# Antibody loops against a DUF5348 protein

The target is a DUF5348 domain-containing protein from an Alicyclobacillaceae bacterium.

Target sequence: MRTGNLRYDVQTSHWVFENQKEGCHSGEALEFKIGNRYVYGRLEFKTDWYVIFSDARFFLMPEWVYPVRIV

Starting antibody Fv, numbered sequentially along each chain: VH: EVQLVESGGGLVQPGGSLRLSCVASGFTIDDQMMNWVRQAPGKGLEWLSYIVSDDSTTYYADSVKGRFTISRDNAKNSMYLQMNSLRAEDTAVYYCVRGEFELDEDGLDLIFDSWGQGTLVTVSS VL: DIVMTQSPLSLPVTPGEPASISCRSSQSLLYKDYNLLDWYLQKPGQSPQLLIYLASNRASGVPDRFSGSGSGTDFTLKISRVEAEDVGVYYCMQSYRGRTFGQGTRLEIK

Folding the sequences together gives this model.
């Protein structure tokens, strides 16, 4: 289990975990730090990037850095 | 409980330097966006700088860019603001502020959920 | 840069009466379906505290008498019945690009 930051790479139009060379793919699961807890989320791309928590989708802000961990 | 305590403020002459510290307790700053916000006497709030948790993606407001440097020390659970070439207009209370994600059925937002009590910097001849 | 303009800057209110504070941005704060506008209250002698996020969502522990509305460039914070504990300075803040606060609205009891 690894914690780190998820950042948007404008050049590749993908969200990248830490310094990994390849960005995350649509359908990839991560846990997002929300308050004091990590919440299971799945990245999806349909026109724009969003994360799905339970049944709801939330757009990601490209300029923000999201603390996550890989399950 | 979550606390942020600023220190290092004081009286300094124009052109001088100060280093502000912020010590966090009740959480670790390792995975947090940490911010400096200032408030000149009788004035509003101005966001100055932030640092993210791992390798120092940083930001500076134009009013302080080139003069102020934000840094962190995870081992001490602390954040710092090195202020150089101080001017009278830098006179303010300086707040340490935690950025945290808030999730509701309507949105996911990055809010300023915890603020320290502030430390006063006075820049005067 | 995004400029945030609040009105009024001073708001004297009789307890029990409503209050309304306007916040206008120099550009739209709407990203997809998010209005990236938050409201903070700084009570006398205290640090700021969050009231409203994403234009209309009350933060935890914030009473129902506070409500936020608006979209794009024009936003409003309303207090349905002002109480003595509501005294302080209210700030809007945009988070669309960087973060910028409005000038503040000082709410006072007449």
């Amino acid at each position: 289990m690894r914690t780190g930051n998820l950042r948007y790479d404008v050049q590749t139009s993908h969200w990248v975990f830490e310094n990994q060379k390849e960005g995350c793919h649509s359908g990839e699961a991560l846990e997002f730090k929300i308050g004091n807890r990590y919440v299971y989320g799945r990245l999806e791309f349909k026109t724009d990037w969003y994360v799905i928590f339970s049944d709801a989708r939330f757009f990601l802000m490209p300029e923000w850095v999201y603390p996550v961990r890989i399950v | 409980e979550v606390q942020l305590v600023e220190s290092g403020g004081g009286l300094v002459q124009p052109g001088g330097s100060l280093r502000l510290s912020c010590v966090a307790s009740g959480f670790t700053i390792d995975d947090q966006m940490m911010n400096w916000v200032r408030q000149a006497p009788g004035k509003g709030l101005e966001w100055l700088s932030y640092i993210v948790s791992d390798d120092s993606t940083t930001y500076y407001a134009d009013s302080v860019k080139g003069r102020f440097t934000i840094s962190r020390d995870n081992a001490k659970n602390s954040m710092y603001l090195q202020m150089n070439s101080l001017r009278a207009e830098d006179t303010a209370v300086y707040y340490c502020v935690r950025g945290e994600f808030e999730l509701d059925e309507d949105g996911l937002d990055l809010i300023f959920d915890s603020w320290g009590q502030g430390t006063l910097v006075t820049v005067s001849s | 840069d995004i400029v945030m303009t609040q009105s009024p800057l001073s708001l004297p209110v009789t307890p029990g009466e409503p209050a309304s504070i306007s916040c206008r941005s120099s550009q739209s704060l709407l990203y997809k379906d998010y209005n990236l506008l938050d409201w903070y209250l700084q009570k006398p002698g205290q640090s700021p505290q969050l009231l409203i996020y994403l234009a209309s969502n009350r933060a935890s522990g914030v009473p129902d008498r506070f409500s936020g509305s608006g979209s794009g460039t024009d936003f409003t914070l309303k207090i349905s019945r002002v109480e003595a504990e509501d005294v302080g300075v209210y700030y809007c803040m945009q988070s669309y690009r960087g973060r910028t606060f409005g000038q503040g609205t000082r709410l006072e009891i007449k």

Every structure and every shift in binding described here comes from computation, not experiment.

## The heavy loops and their light-chain neighbours

Heavy Glu100 forms a salt bridge with target Lys33 and rests against Gly35, while heavy Glu105 grazes target Phe58. What happens with heavy p.Glu100Gly and p.Glu105Gly?

This mutant is predicted to bind far more weakly than the starting design, which remains the parent. The model cannot place it reliably on the target. The glycines may leave CDR-H3 too flexible to hold its shape.

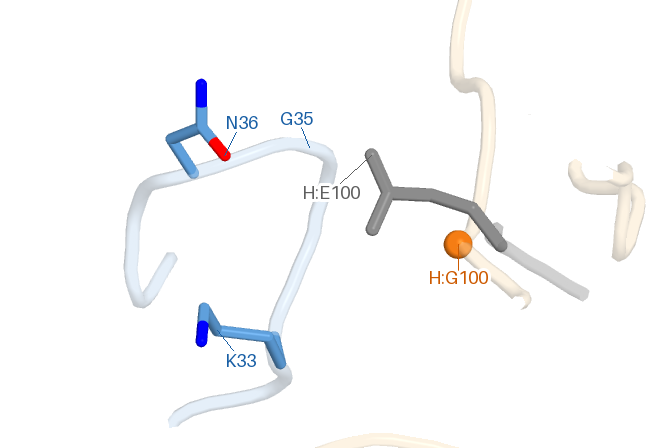
Heavy p.Glu100Gly near target Lys33, Gly35 and Asn36, with the old side chain gray, the new one orange and target residues blue. In every panel, a dashed line is a polar contact in that particular model; some don't hold up in repeat predictions, and the text doesn't count them.

Light Leu36 lies against target Met61 and Trp64. How does light p.Leu36Trp fare alongside heavy p.Glu100Thr, at the position bridging to target Lys33?

Predicted binding is much stronger, and this mutant becomes the parent. Heavy Thr100 only brushes target Gly35, and light Trp36 keeps leucine's partners. Light Tyr31 shifts from target Pro62 to Phe59, and light Tyr34 loses some contact. These changes do not explain the gain, but the salt bridge appears dispensable.

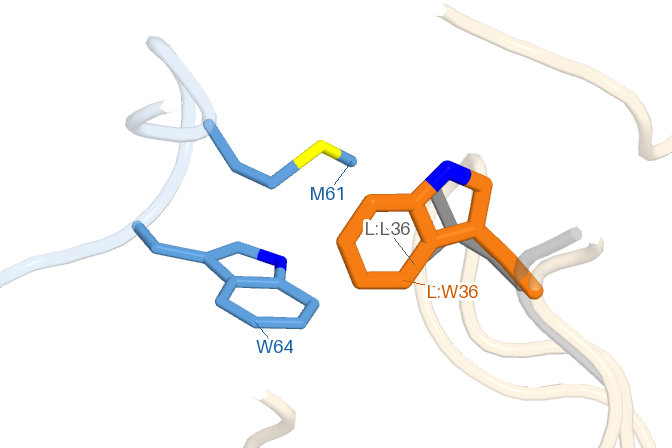
Light p.Leu36Trp beside target Met61 and Trp64.

Heavy Met33 has no lasting target contact, and heavy Asp109 skims target Trp64. What do heavy p.Met33His and p.Asp109Ser do?

Together they are predicted to strengthen binding, and both carry forward. Heavy His33 hydrogen-bonds to the target Val65 backbone and sits against Val65 and Pro67, while Ser109 stays peripheral. Heavy Arg98 gains a hydrogen bond to target Asn36. The new contacts may help, as may shedding a charge near a hydrophobic surface.

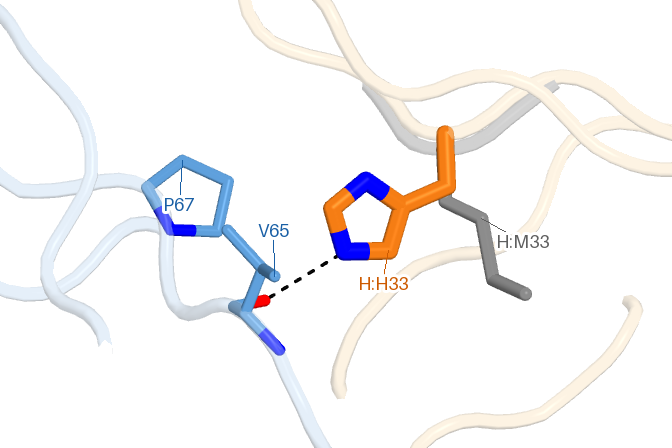
Heavy p.Met33His beside target Val65 and Pro67.

Heavy Val52 touches target Val65. Light Lys32 lies along target Phe59 and Asp48, forming a salt bridge with the latter. What follows from heavy p.Val52Gln with light p.Lys32Phe?

The mutant scores far below the parent in the model. Heavy Gln52 bonds to the backbone of target Glu63 and Val65, but light Phe32 cannot form the salt bridge. Heavy Asp31, Arg98 and Thr100 also lose hydrogen bonds, the last to the target Gly35 backbone. These losses plausibly outweigh the gains.

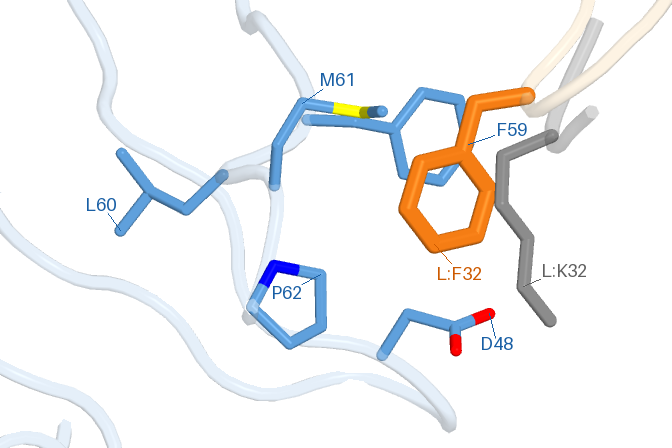
Light p.Lys32Phe among target Asp48, Phe59 and Met61.

## The polar edge and the light loops

Heavy Asp31 pairs with target Lys33 and hydrogen-bonds to Tyr38, while heavy Gln32 grazes target Lys33 and Gly35. How do heavy p.Asp31Lys and p.Gln32Met compare with the parent?

They are predicted to weaken binding. Heavy Lys31 touches target Gly4 instead, and Met32 adds little. Reversing the charge probably turns attraction to target Lys33 into repulsion.

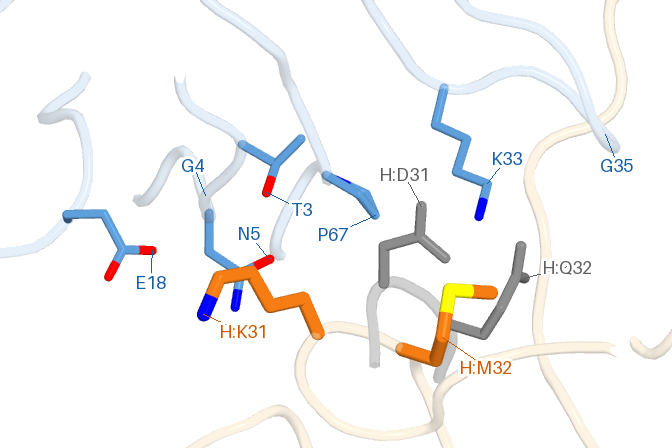
Heavy p.Asp31Lys and p.Gln32Met near target Gly4, Lys33 and Gly35.

Light Tyr31 and Tyr34 both lean on target Phe59, and Tyr31 also reaches Met61. What is the effect of light p.Tyr31Asp with p.Tyr34Pro?

By the model, this mutant is less likely to bind. Light Asp31 hardly reaches target Phe59 and Pro34 makes no lasting contact. Losing the rings probably uncovers this hydrophobic patch, and a new salt bridge from light Arg97 to target Glu63 does not compensate.

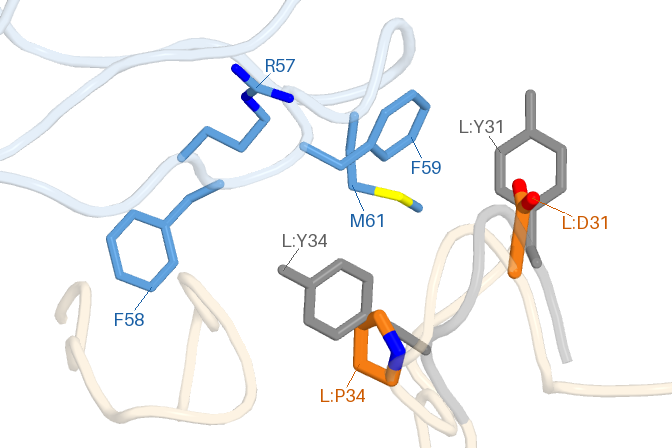
Light p.Tyr31Asp and p.Tyr34Pro near target Phe59 and Met61.

Heavy Ser109 and light Arg99 each just brush target Trp64. What comes of heavy p.Ser109Trp plus light p.Arg99Phe?

Predicted binding is essentially unchanged, so the parent stays. Neither ring settles against target Trp64, and contacts elsewhere are both gained and lost. These positions seem poorly placed to exploit extra bulk.

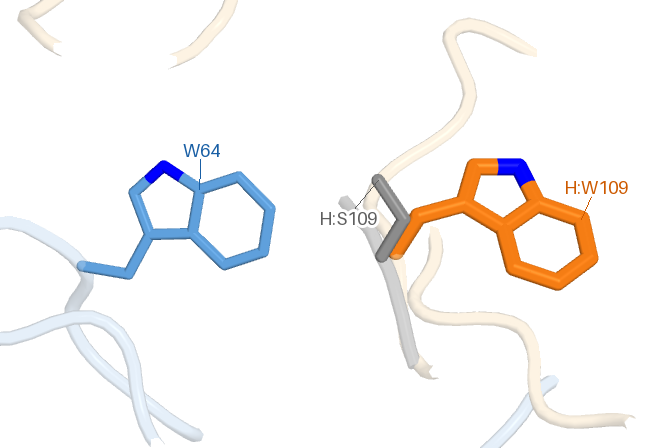
Heavy p.Ser109Trp near target Trp64.

Heavy Asp31 engages target Lys33 and Tyr38, and heavy Arg98 hydrogen-bonds to target Asn36. Where do heavy p.Asp31Ser and p.Arg98Tyr leave the design?

It is predicted to bind much more weakly. Heavy Ser31 hydrogen-bonds to target Lys33 but loses the salt bridge and the Tyr38 bond, while heavy Tyr98 scarcely meets target Asn36. Either loss could contribute.

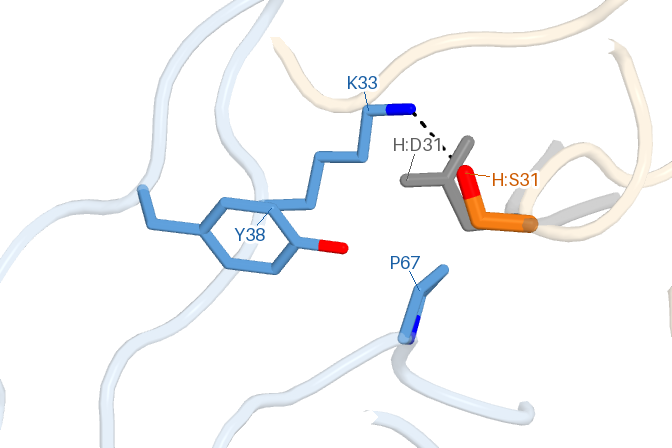
Heavy p.Asp31Ser near target Lys33, Tyr38 and Pro67.

Heavy Asp104 skims target Phe58, and light Trp36 covers target Met61 and Trp64. What about heavy p.Asp104Ser with light p.Trp36Leu, which restores the original residue?

This mutant is predicted to bind more tightly and becomes the parent. Both residues keep their predecessors' contacts. Light Tyr31 returns to target Pro62, light Tyr34 regains a hydrogen bond to the target Phe59 backbone, and heavy Leu108 reaches target Tyr66. Leucine may let its neighbours settle, or losing the charge may help. Either way, the earlier gain apparently does not need light Trp36.

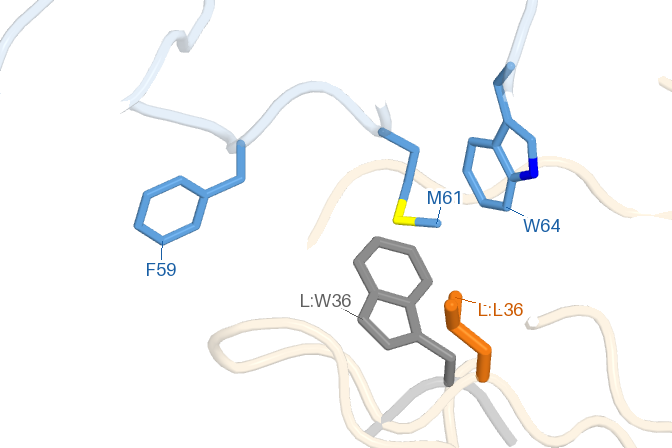
Light p.Trp36Leu beside target Phe59, Met61 and Trp64.

## The aromatic pocket and its rim

Heavy Phe101 nestles among target Ile34, Trp64, Tyr66 and Pro67, with a backbone hydrogen bond to Gly35. Light Ser95 grazes target Trp64. How do heavy p.Phe101Trp and light p.Ser95Ile fare?

Predicted binding is far weaker. Heavy Trp101 keeps the same partners and light Ile95 meets target Trp64, but heavy Leu110 loses Trp64, and heavy Arg98 and Thr100 lose hydrogen bonds. The added bulk may crowd the site.

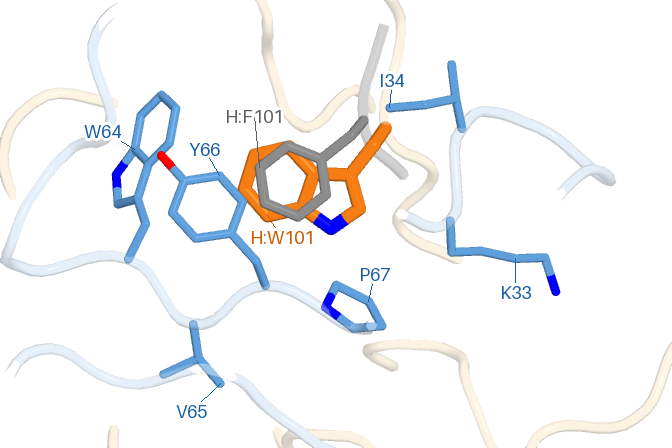
Heavy p.Phe101Trp among target Ile34, Trp64, Tyr66 and Pro67.

Heavy Asp31 still holds target Lys33 and Tyr38, while light Tyr34 rests on target Phe59 and bonds to its backbone. What results from heavy p.Asp31Asn and light p.Tyr34Trp?

The model scores the pair below the parent. Heavy Asn31 keeps the target Tyr38 bond without the salt bridge, and light Trp34 touches target Phe59 without the hydrogen bond. Similar shapes seem not to replace the charge and the hydroxyl.

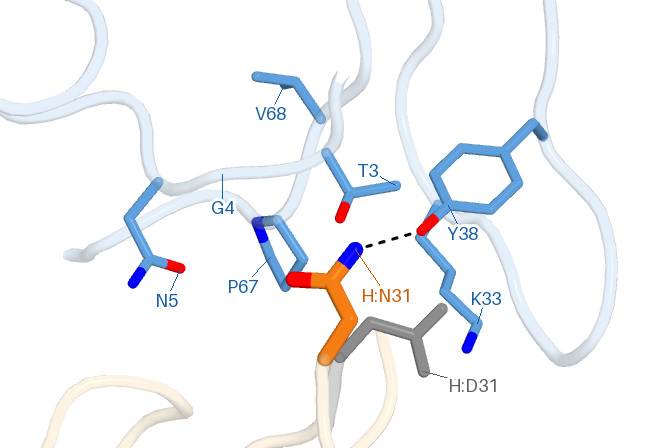
Heavy p.Asp31Asn near target Lys33, Tyr38 and Pro67.

Heavy Thr100 hydrogen-bonds to the target Gly35 backbone, and light Tyr96 skims target Glu63. What do heavy p.Thr100Ser and light p.Tyr96Trp bring?

Predicted binding stays about level, and neither edit is kept. Heavy Ser100 loses the bond, while light Trp96 only brushes target Met61 and Glu63. That bond therefore seems to matter little.

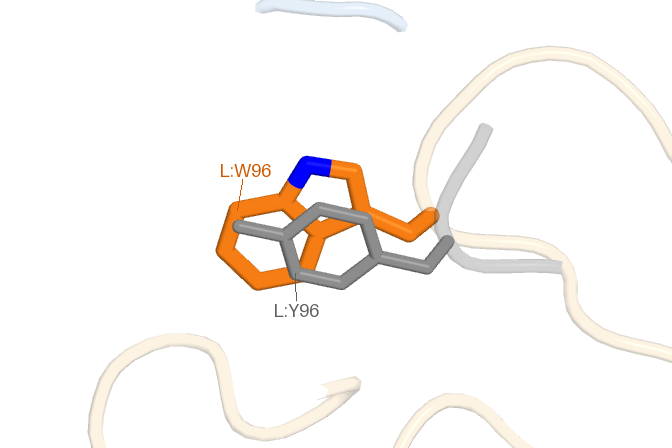
Light p.Tyr96Trp, with no target residue close enough to be drawn.

Heavy His33 meets target Val65 and Pro67, next to the pocket holding heavy Phe101. How does the model judge heavy p.His33Leu with p.Phe101His?

It finds the mutant less likely to bind. Heavy Leu33 keeps only target Pro67. Heavy His101 bonds to the backbone of target Gly35 and Val65 and touches Tyr66, but loses Ile34, Trp64 and Pro67. A smaller, polar ring probably fills this hydrophobic pocket poorly.

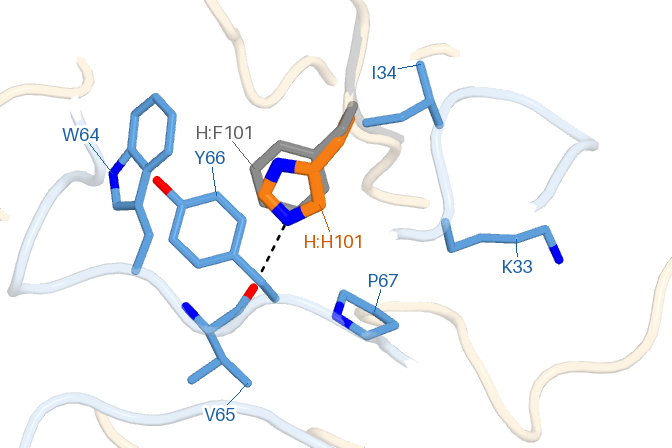
Heavy p.Phe101His among target Ile34, Trp64, Val65 and Tyr66.

In the parent, heavy His33 bonds to the target Val65 backbone, and heavy Ser109 lies at the fringe of target Trp64. What happens with heavy p.His33Gln and p.Ser109Gly?

There is little change in predicted binding, and the parent stays. Heavy Gln33 makes no lasting contact and Gly109 remains peripheral. The histidine's contacts thus look less important than their arrival suggested, unless the edits offset each other.

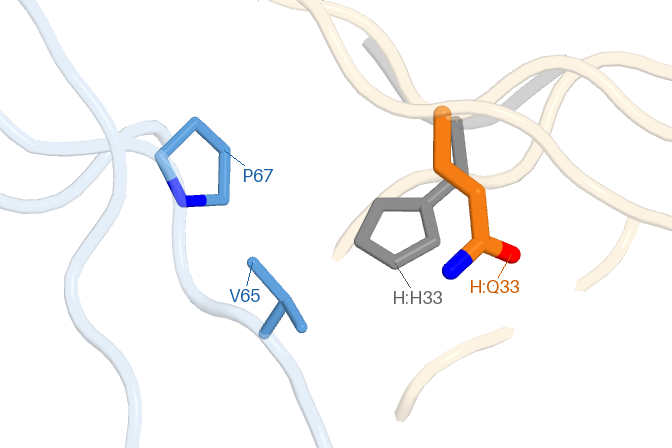
Heavy p.His33Gln near target Val65 and Pro67.

Heavy Asp31 pairs with target Lys33, and heavy Phe101 spans the pocket from target Ile34 to Pro67. What is the result of heavy p.Asp31Phe with p.Phe101Ile?

These edits are predicted to weaken binding greatly. Heavy Phe31 lies against target Thr3 and Gly4, without the salt bridge. Heavy Ile101 keeps target Ile34 and Tyr66 but misses Trp64 and Pro67, suggesting that a branched chain cannot replace the flat ring.

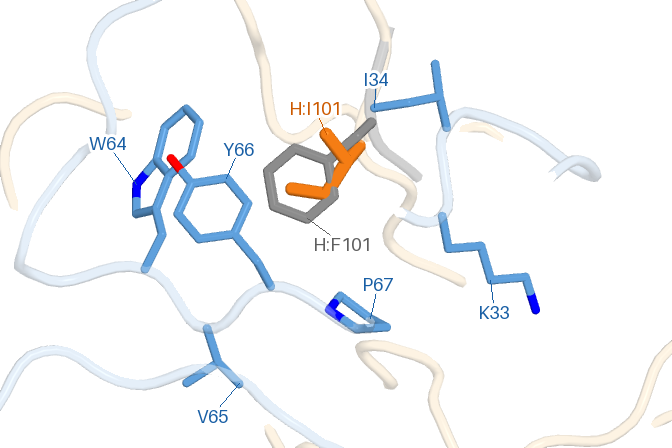
Heavy p.Phe101Ile among target Ile34, Trp64, Tyr66 and Pro67.

## The surface around target Phe58 and Phe59

Heavy Leu103 fits against target Ile34, Phe53 and Phe58, near the pocket occupied by heavy Phe101. What do heavy p.Phe101Arg and p.Leu103Phe do?

The mutant falls far below the parent in predicted binding, and no reliable bound arrangement emerges. Burying arginine's charge is probably costly, and the larger residue at heavy 103 may add crowding.

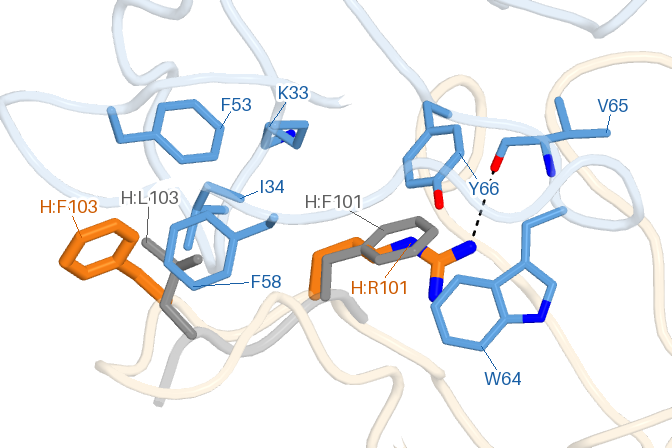
Heavy p.Phe101Arg and p.Leu103Phe near target Ile34, Phe53, Phe58 and Trp64.

Light Tyr31 now covers target Met61 and Pro62, while light Tyr34 holds target Phe59. How do light p.Tyr31Asn and p.Tyr34Asp compare?

Predicted binding is weaker. Light Asn31 retains only target Met61, and light Asp34 loses steady contact. Short polar side chains seem unable to cover this surface.

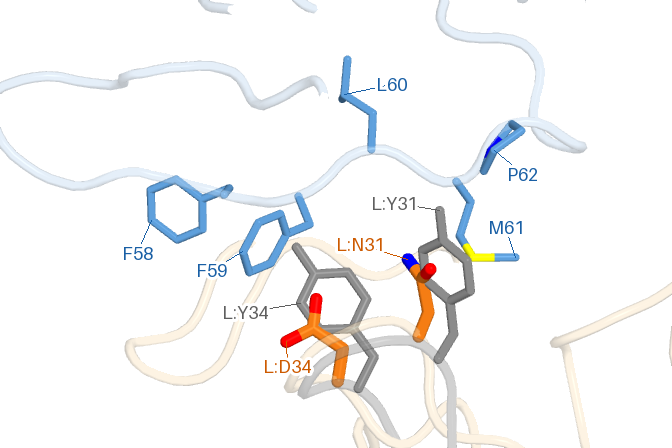
Light p.Tyr31Asn and p.Tyr34Asp near target Phe59, Met61 and Pro62.

Heavy Leu110 rests on target Trp64, and light Tyr34 on target Phe59. What follows from heavy p.Leu110Phe with light p.Tyr34Lys?

This mutant is predicted to bind more weakly. Heavy Phe110 keeps target Trp64, but light Lys34 makes no lasting contact, and heavy Ser56 loses a hydrogen bond to target Arg7. The missing tyrosine is a likely cause, though the edits are not separated.

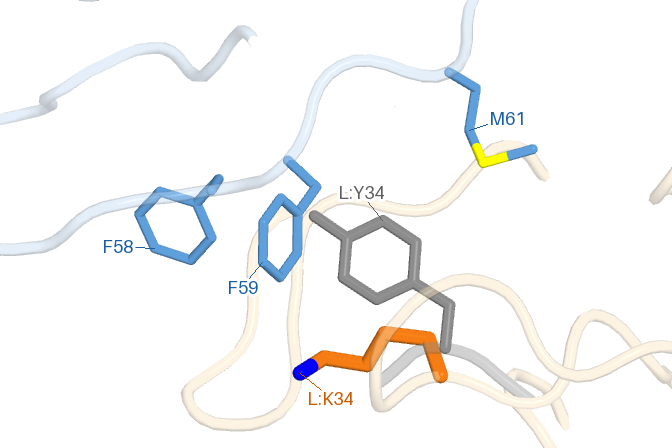
Light p.Tyr34Lys near target Phe58, Phe59 and Met61.

## What this target wants

The best design carries heavy p.Met33His, p.Glu100Thr, p.Asp104Ser and p.Asp109Ser, with the original light chain. It is predicted to bind far more tightly than the start, through a confidently modelled interface.

Final sequence: VH: EVQLVESGGGLVQPGGSLRLSCVASGFTIDDQHMNWVRQAPGKGLEWLSYIVSDDSTTYYADSVKGRFTISRDNAKNSMYLQMNSLRAEDTAVYYCVRGTFELSEDGLSLIFDSWGQGTLVTVSS VL: DIVMTQSPLSLPVTPGEPASISCRSSQSLLYKDYNLLDWYLQKPGQSPQLLIYLASNRASGVPDRFSGSGSGTDFTLKISRVEAEDVGVYYCMQSYRGRTFGQGTRLEIK

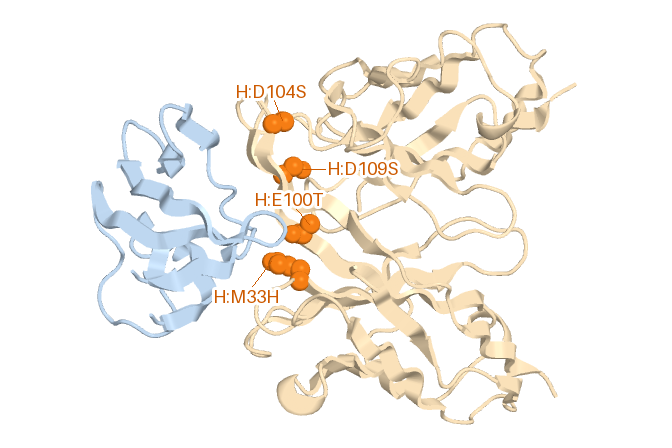
The final complex, with the target pale blue, the binder pale orange and side chains that differ from the start as orange spheres.

Because the edits come in pairs, preferences at single positions are inferences. The predictions favor a hydrophobic centre, with heavy Phe101 among target Ile34, Trp64, Tyr66 and Pro67. Leucines at heavy 103, 108 and 110 and light 36 cover the surrounding target Phe53, Phe58, Met61 and Trp64. Light Tyr31 and Tyr34 supply rings for target Phe59, Met61 and Pro62, and Tyr34 adds a hydrogen bond.

At the rim, they favor heavy Asp31 opposite target Lys33 and Tyr38, light Lys32 opposite target Asp48, and heavy Arg98 beside target Asn36. Small, uncharged polar residues suit heavy 100 and 104, while heavy 33 and 109 appear more tolerant.

The model's results argue against glycines at both heavy 100 and 105, and against extra bulk at both heavy 101 and light 95. Above all, they discourage replacing heavy Asp31, heavy Phe101 or light Tyr34, since every mutant that does so has weaker predicted binding.